# Substitutions in a nanobody against an ankyrin repeat protein

The target, an ankyrin repeat domain-containing protein from Actinomycetes: MAEPDLSVLRERAANGDQTAIDILIELAGERGDMDELRGLAENGSSDAADQLIEVATELGDLGELRRLADGGNITAAEQLRELTEE

The starting nanobody (VHH): EVQLLESGGGEVQPGGSLRLSCAASGFTISGRLMSWYRQAPGKQREWVSTILNNGLTKYAESVKGRFTISRDNAKNTLYLQMSSLRAEDTAVYYCARREFSRSSGRLRAYNVWGQGTLVTVKP

The predicted pose of the binder on its target:
Amino acid sequence: MAEPDLSVLRERAANGDQTAIDILIELAGERGDMDELRGLAENGSSDAADQLIEVATELGDLGELRRLADGGNITAAEQLRELTEE
Amino acid sequence: EVQLLESGGGEVQPGGSLRLSCAASGFTISGRLMSWYRQAPGKQREWVSTILNNGLTKYAESVKGRFTISRDNAKNTLYLQMSSLRAEDTAVYYCARREFSRSSGRLRAYNVWGQGTLVTVKP
């Protein structure tokens, strides 16, 4: 059973291939790979940012949520507020 | 077909221990984000613990130091070792695999659940 070649997918994603971006987000989400999701989000993927927020919220990763909120992400700010309220 | 089958639940006295199992079929749990959730009667399902692709583990505050998540890749099975059980731990416990689908052009995460196994901690 062949696994997708991540280096090829990442190269395609870096060149703006939306199919490769979608595959990488799904793989990273299935694996809980926050580093991959963060990279994709920093390169402009709103879907990757959404998935990063969901994983960070589930895990209580306030540092990740705060970083996203400081960068202007409204959903991350809302989740951070909910997790830090009394 | 993807399936998750929880087992190991039962009745236990306060302070007791149980080990829950989640046998996975149709996919390999190695390297995947896998989670345990629980649902007490009349309450929403709540997150308990997660194991990440690199083996890092996380726990809800209410169970830290008492529960341990682990997996056995050779048996394709996820575990939750519970100790120092309290009445508040009474719930149906579910293992979960994170899944993704695209709807209306949006990528959305959701959990695929097992059928659950009941843990009852006697008063």

Let's begin with the site, which was mostly helical and strongly acidic. The target offered carboxylates at D22, E26, E30, D47, E54 and E58, accessible backbone from G29 into a loop at G32 and D33, and nonpolar side chains at I25, V55 and L59.

Numbering runs sequentially along each chain, without an antibody scheme. Substituted positions always belong to the binder, and the residues they touch to the target. All structures were predictions, and effects on binding were computed from their interfaces rather than measured.

## Round 1: F to R at position 100

F100, in CDR3, rested against the target's G29, E30 and Q51. With arginine there, the design ranked worse and had no reliable predicted pose. An acidic surface apparently did not welcome positive charge just anywhere.

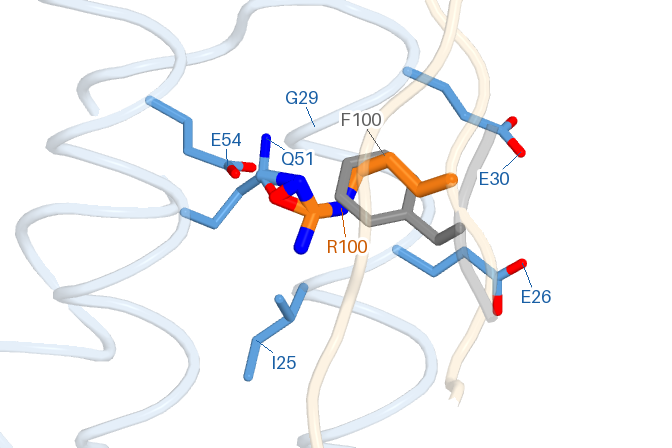
F to R at position 100, with the old side chain gray, the new one orange, and target residues including G29, E30 and Q51 blue. The close-ups each come from a single predicted structure, whose polar contacts are dashed; the description keeps to bonds found in a majority of the models.

## Round 2: L to Y at position 33, L to N at position 52

L33, in CDR1, shared a backbone hydrogen bond with target E30 and touched G32, while L52, in CDR2, lay against L59. The pair ranked worse. The complex could not be modelled with confidence, and neither substitution could be blamed separately.

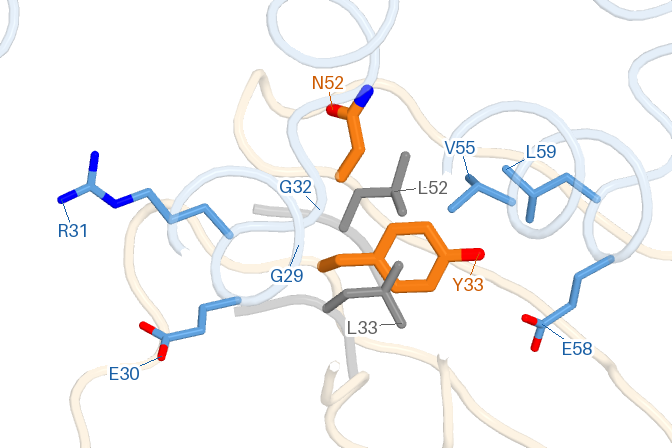
L to Y at position 33 and L to N at position 52, near target E30, G32 and L59.

## Round 3: R to Y at position 32

The binder's R32 formed a salt bridge with target E30. Tyrosine ranked worse, leaving the docking uncertain. Losing a positive charge beside that glutamate was a plausible cause.

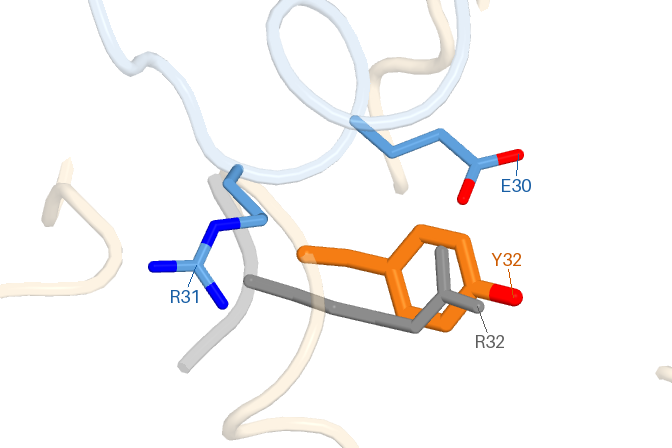
R to Y at position 32, laid onto the earlier design's pose beside target E30 and R31.

## Round 4: F to N at position 100

Here a small amide replaced the ring lying on target G29, E30 and Q51. The ranking hardly moved, so the starting design remained the current lead. N100 hydrogen-bonded to the backbone of E26, and binder R98 gained hydrogen bonds to Q51 and the G29 backbone, perhaps offsetting the lost packing.

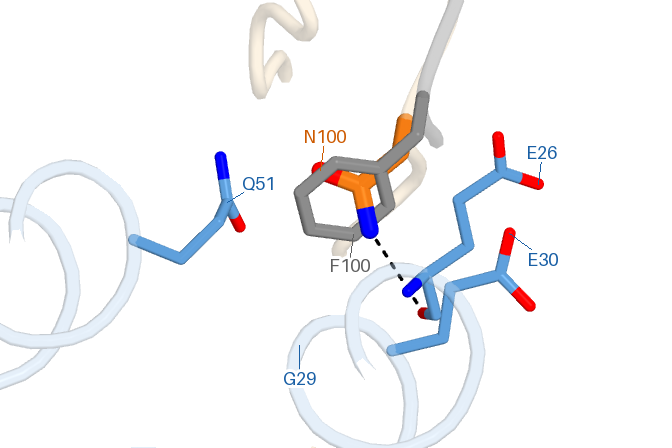
F to N at position 100, with target E26, G29, E30 and Q51.

## Round 5: L to F at position 107

L107, in CDR3, touched target I25 and E26 and made a backbone hydrogen bond with Q51. Phenylalanine ranked about the same and was not kept. It contacted all three residues but lost the hydrogen bond. Binder R106 lost its salt bridge to target D50, while a repulsion between binder E99 and target E30 also disappeared, so the effects may have cancelled.

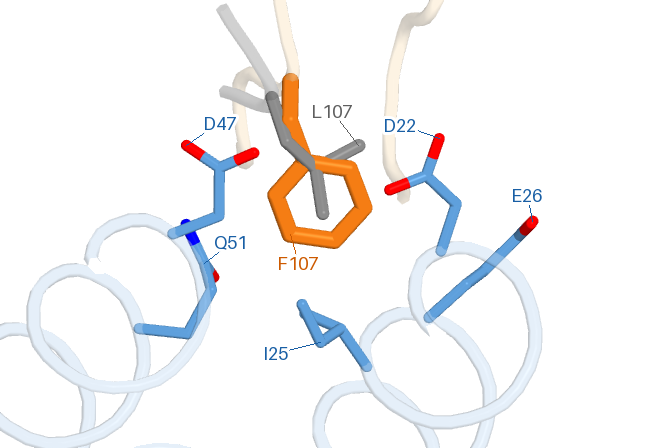
L to F at position 107, near target I25, E26 and Q51.

## Round 6: N to Y at position 53, F to L at position 100

N53, in CDR2, met target R31 through packing and a backbone hydrogen bond, and F100 still covered G29, E30 and Q51. This combination ranked better and became the current lead.

Y53 kept the R31 contacts, extended over G32 and D33, and hydrogen-bonded to D33. L100 retained its partners and added E26. Elsewhere, binder R98 gained hydrogen bonds to target G29 and Q51, and binder A109 a backbone hydrogen bond to E54. Wider coverage of the loop may have helped, although this round alone could not divide the credit.

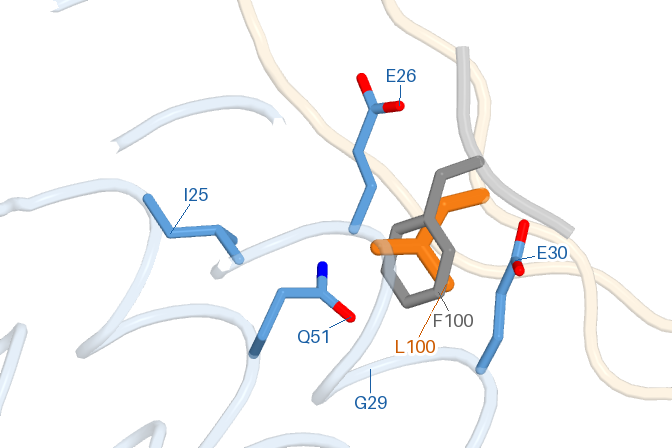
F to L at position 100, near target E26, G29, E30 and Q51.

## Round 7: L to N at position 100

The new leucine, against target E26, G29, E30 and Q51, gave way to asparagine. The variant ranked level with the current lead, and leucine stayed. N100 traded packing for hydrogen bonds to Q51 and the E26 backbone. Notice that asparagine had now matched both phenylalanine and leucine, which pointed to Y53 as the likelier source of the preceding gain.

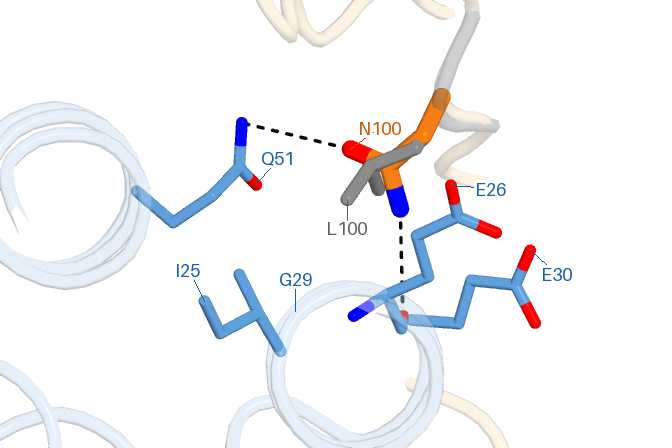
L to N at position 100, near target E26 and Q51.

## Round 8: L to W at position 100, R to Q at position 102

L100 sat among the same four target residues, and R102 formed a salt bridge with D47. Changing both produced a design that ranked far worse, with no dependable pose. Tryptophan may have been too bulky, though the lost charge could also have contributed.

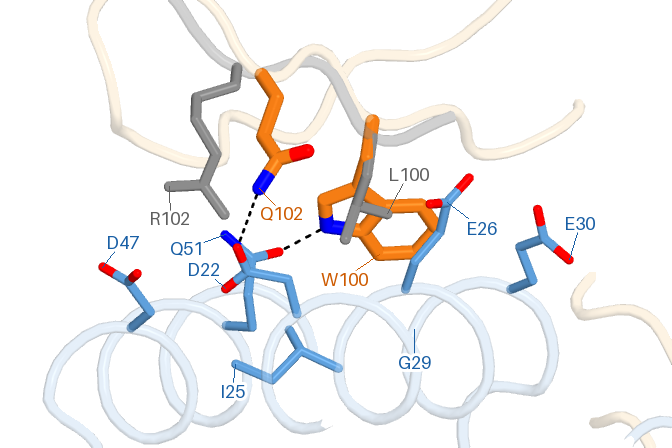
L to W at position 100 and R to Q at position 102, near target D22, E26, E30 and D47.

## Round 9: R to H at position 32

Histidine took the place of the arginine paired with target E30, and the design ranked worse. H32 still touched E30, but without a salt bridge. Since histidine is mostly neutral, this result and the earlier tyrosine both suggested that charge mattered here.

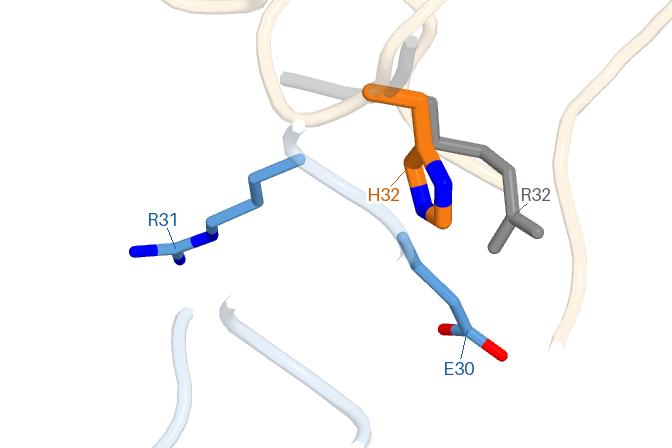
R to H at position 32, beside target E30 and R31.

## Round 10: R to N at position 102

R102, the partner of target D47, was now changed alone. The ranking was essentially unchanged, and arginine was retained. N102 made no lasting contact, so this salt bridge seemed dispensable, casting more suspicion on the tryptophan of round 8.

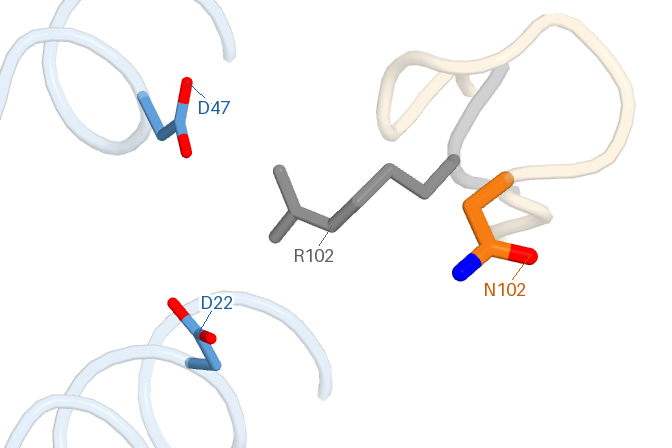
R to N at position 102, with target D22 and D47.

## Round 11: G to D at position 55, E to R at position 99

In the current lead, neither G55 in CDR2 nor E99 in CDR3 touched the target consistently. The double substitution ranked better, and both changes were carried forward. R99 formed a salt bridge with target E30, binder L100 gained a backbone hydrogen bond to the same residue, and D55 found no regular partner. The charge reversal was the more apparent explanation, but it was never tested alone.

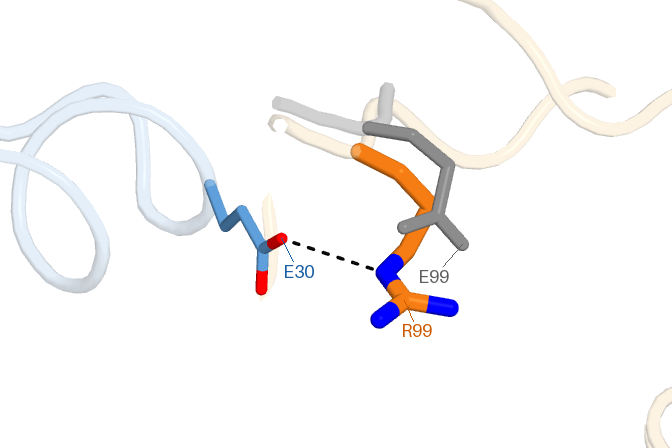
E to R at position 99, beside target E30.

## Round 12: Y to S at position 53, L to P at position 107

Y53 spanned target R31, G32 and D33, while L107 touched Q51 and made a backbone hydrogen bond to it. Together, serine and proline ranked worse. S53 held R31 with an extra hydrogen bond but no longer reached G32 or D33. P107 kept the Q51 bond and leaned on D47, and binder R97 gained a salt bridge to E30. These additions may not have repaid the lost loop coverage, or proline may have strained CDR3.

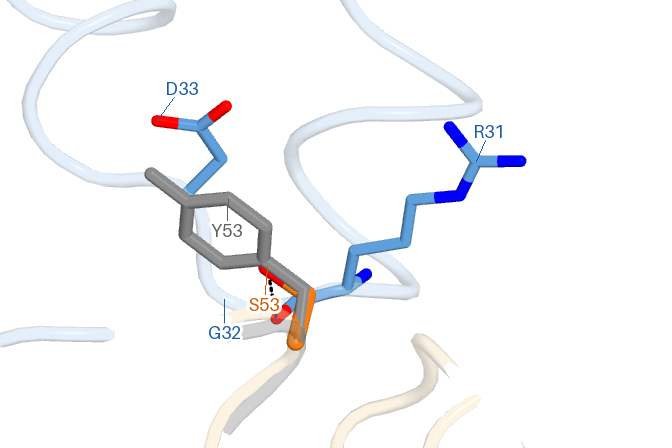
Y to S at position 53, with target R31, G32 and D33.

## Round 13: Y to Q at position 53, R to H at position 102

Y53 covered the target loop, and R102 by now bridged both D22 and D47. Their replacements ranked far worse. Q53 kept R31 and touched D33, but lost G32 and the D33 hydrogen bond. H102 only grazed D22, and binder L107 stopped packing against Q51. Weakening two separate patches at once possibly explained the size of the drop.

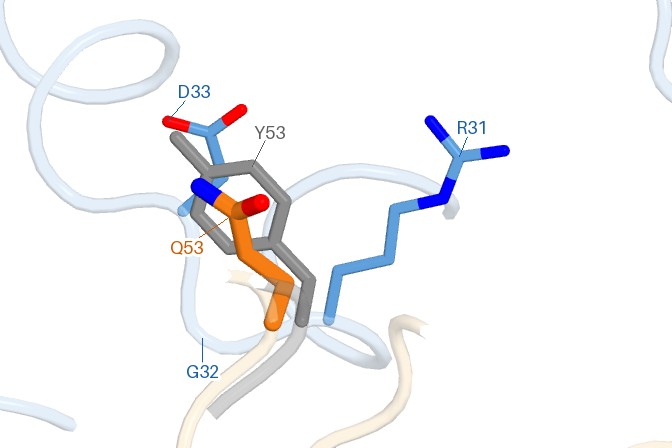
Y to Q at position 53, with target R31, G32 and D33.

## Round 14: L to S at position 107, A to Y at position 109

L107 lay against target Q51, and A109 just brushed Q51 and E54. The result ranked far worse, and the nanobody could not be placed reliably. Lost packing or crowding by tyrosine were both possible, with no contacts to decide between them.

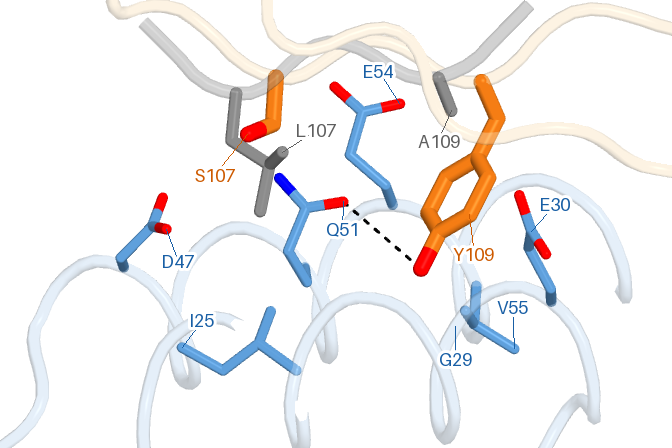
L to S at position 107 and A to Y at position 109, near target Q51 and E54.

## Round 15: L to S at position 52, A to Y at position 109

This time the change at the lightly engaged A109 accompanied one at L52, which rested on target L59. This design also ranked far worse. S52 scarcely reached R31, Y109 only skimmed E54 and E58, and binder W47 lost L59 too. Erosion of the hydrophobic patch was a reasonable reading, though Y109 had now appeared in two large drops.

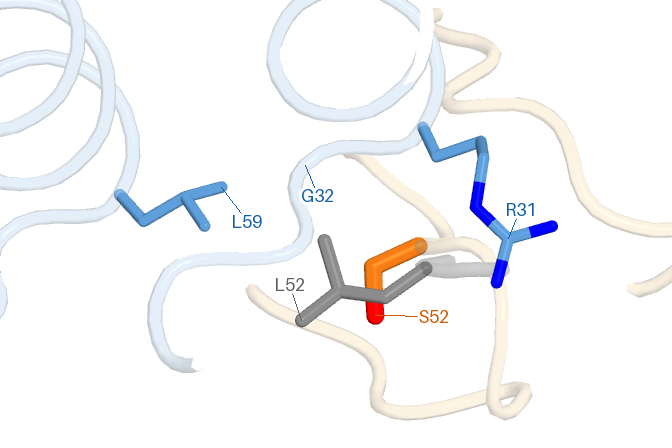
L to S at position 52, with target R31, G32 and L59.

## Round 16: L to K at position 33, K to M at position 58

L33 bonded to the target's E30 backbone and touched R31 and G32, while binder K58 had only a glancing contact with L59. The variant ranked far worse.

K33 kept the backbone bond and formed salt bridges with E54 and E58, and M58 had no stable contact. The binder shifted, bringing its R32 near the like-charged target R31. Its W47, T50 and L52 all left target L59, although Y53 moved onto it. The new salt bridges apparently could not compensate for the disrupted packing.

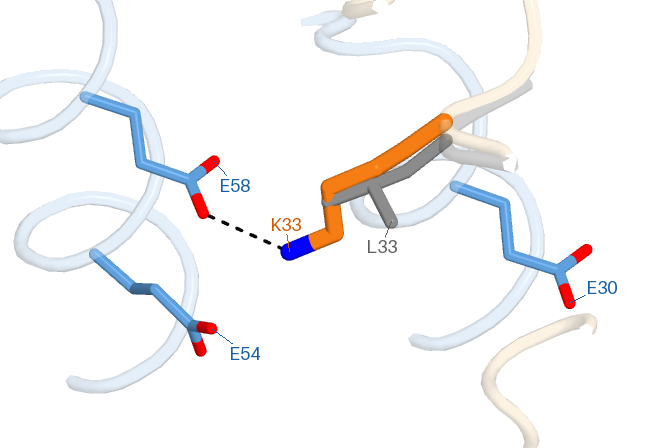
L to K at position 33, with the old binder laid onto the new pose near target E30, E54 and E58.

## Round 17: T to Q at position 50, Y to W at position 53

In CDR2, T50 touched target L59 and Y53 lay along R31, G32 and D33. With both enlarged, the design ranked far worse. No convincing pose emerged, so overcrowding at either position was only a guess.

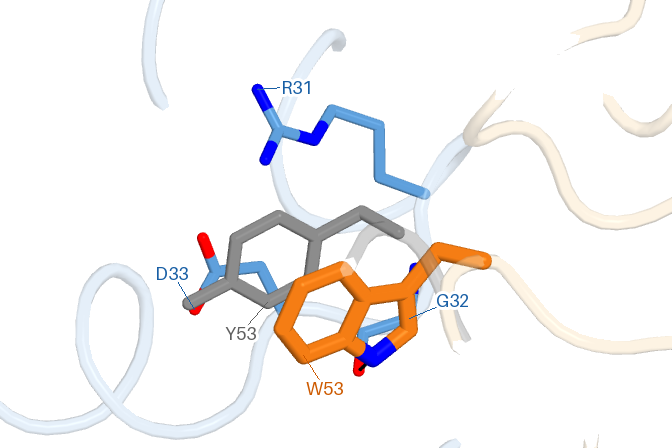
Y to W at position 53, with target R31, G32 and D33.

## Round 18: L to Y at position 33

L33, with its backbone bond to target E30 and packing against R31 and G32, was changed alone. Tyrosine ranked far better and gave a new current lead.

Y33 preserved those contacts, reached V55 and L59, and hydrogen-bonded to E58. Binder W47 gained packing against E58, while binder R98 lost its salt bridge there. A ring tipped with a hydroxyl seemed to suit this spot, where nonpolar surface adjoined a carboxylate. Recall that round 2 included the same substitution: asparagine at position 52 may have masked its benefit, or the intervening changes may have enabled it.

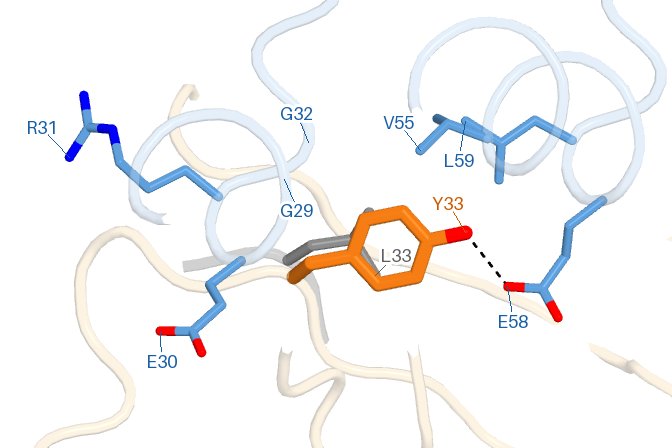
L to Y at position 33, near target E30, V55, E58 and L59.

## The resulting design

The best design came from round 18 and ranked far better than the start, with a confidently predicted interface. It carried L to Y at position 33, N to Y at position 53, G to D at position 55, E to R at position 99 and F to L at position 100.

Its sequence: EVQLLESGGGEVQPGGSLRLSCAASGFTISGRYMSWYRQAPGKQREWVSTILYNDLTKYAESVKGRFTISRDNAKNTLYLQMSSLRAEDTAVYYCARRRLSRSSGRLRAYNVWGQGTLVTVKP

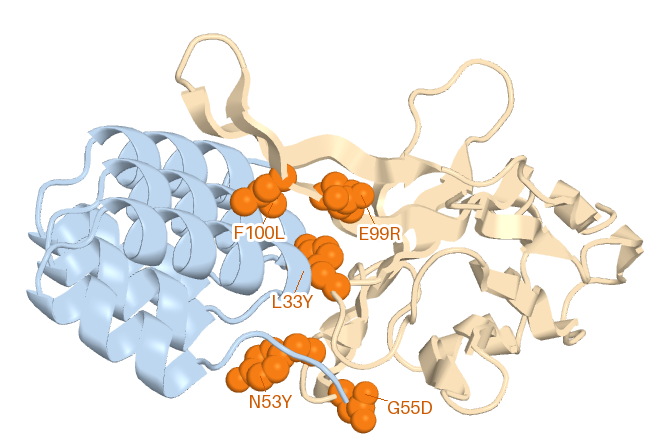
The whole final complex, with the target pale blue, the binder pale orange and side chains that differ from the start as orange spheres.

## What this target wanted from a binder

The predictions favored tyrosines at binder positions 33 and 53, covering the target around G32 while their backbones bonded to E30 and R31. The evidence was most direct for position 33. They also favored keeping binder W47, T50 and L52 around target L59, with binder Y37 hydrogen-bonded to nearby E58.

Positive charge was favored in particular places: arginine at position 32, and probably 99, facing target E30. Binder R98 paired with E54 in the best design, whereas R102 could be exchanged for asparagine without evident cost. Position 100 accepted leucine, phenylalanine or asparagine, and position 107 leucine or phenylalanine.

The predictions disfavored arginine at position 100 and neutral rings at 32. Less certainly, because these came in pairs, they disfavored small polar residues at 52, shorter side chains at 53, lysine at 33, serine or proline at 107, tryptophan at 53 or 100, and added bulk at 50 or 109. Even on this acidic surface, they favored new salt bridges only when the existing packing survived.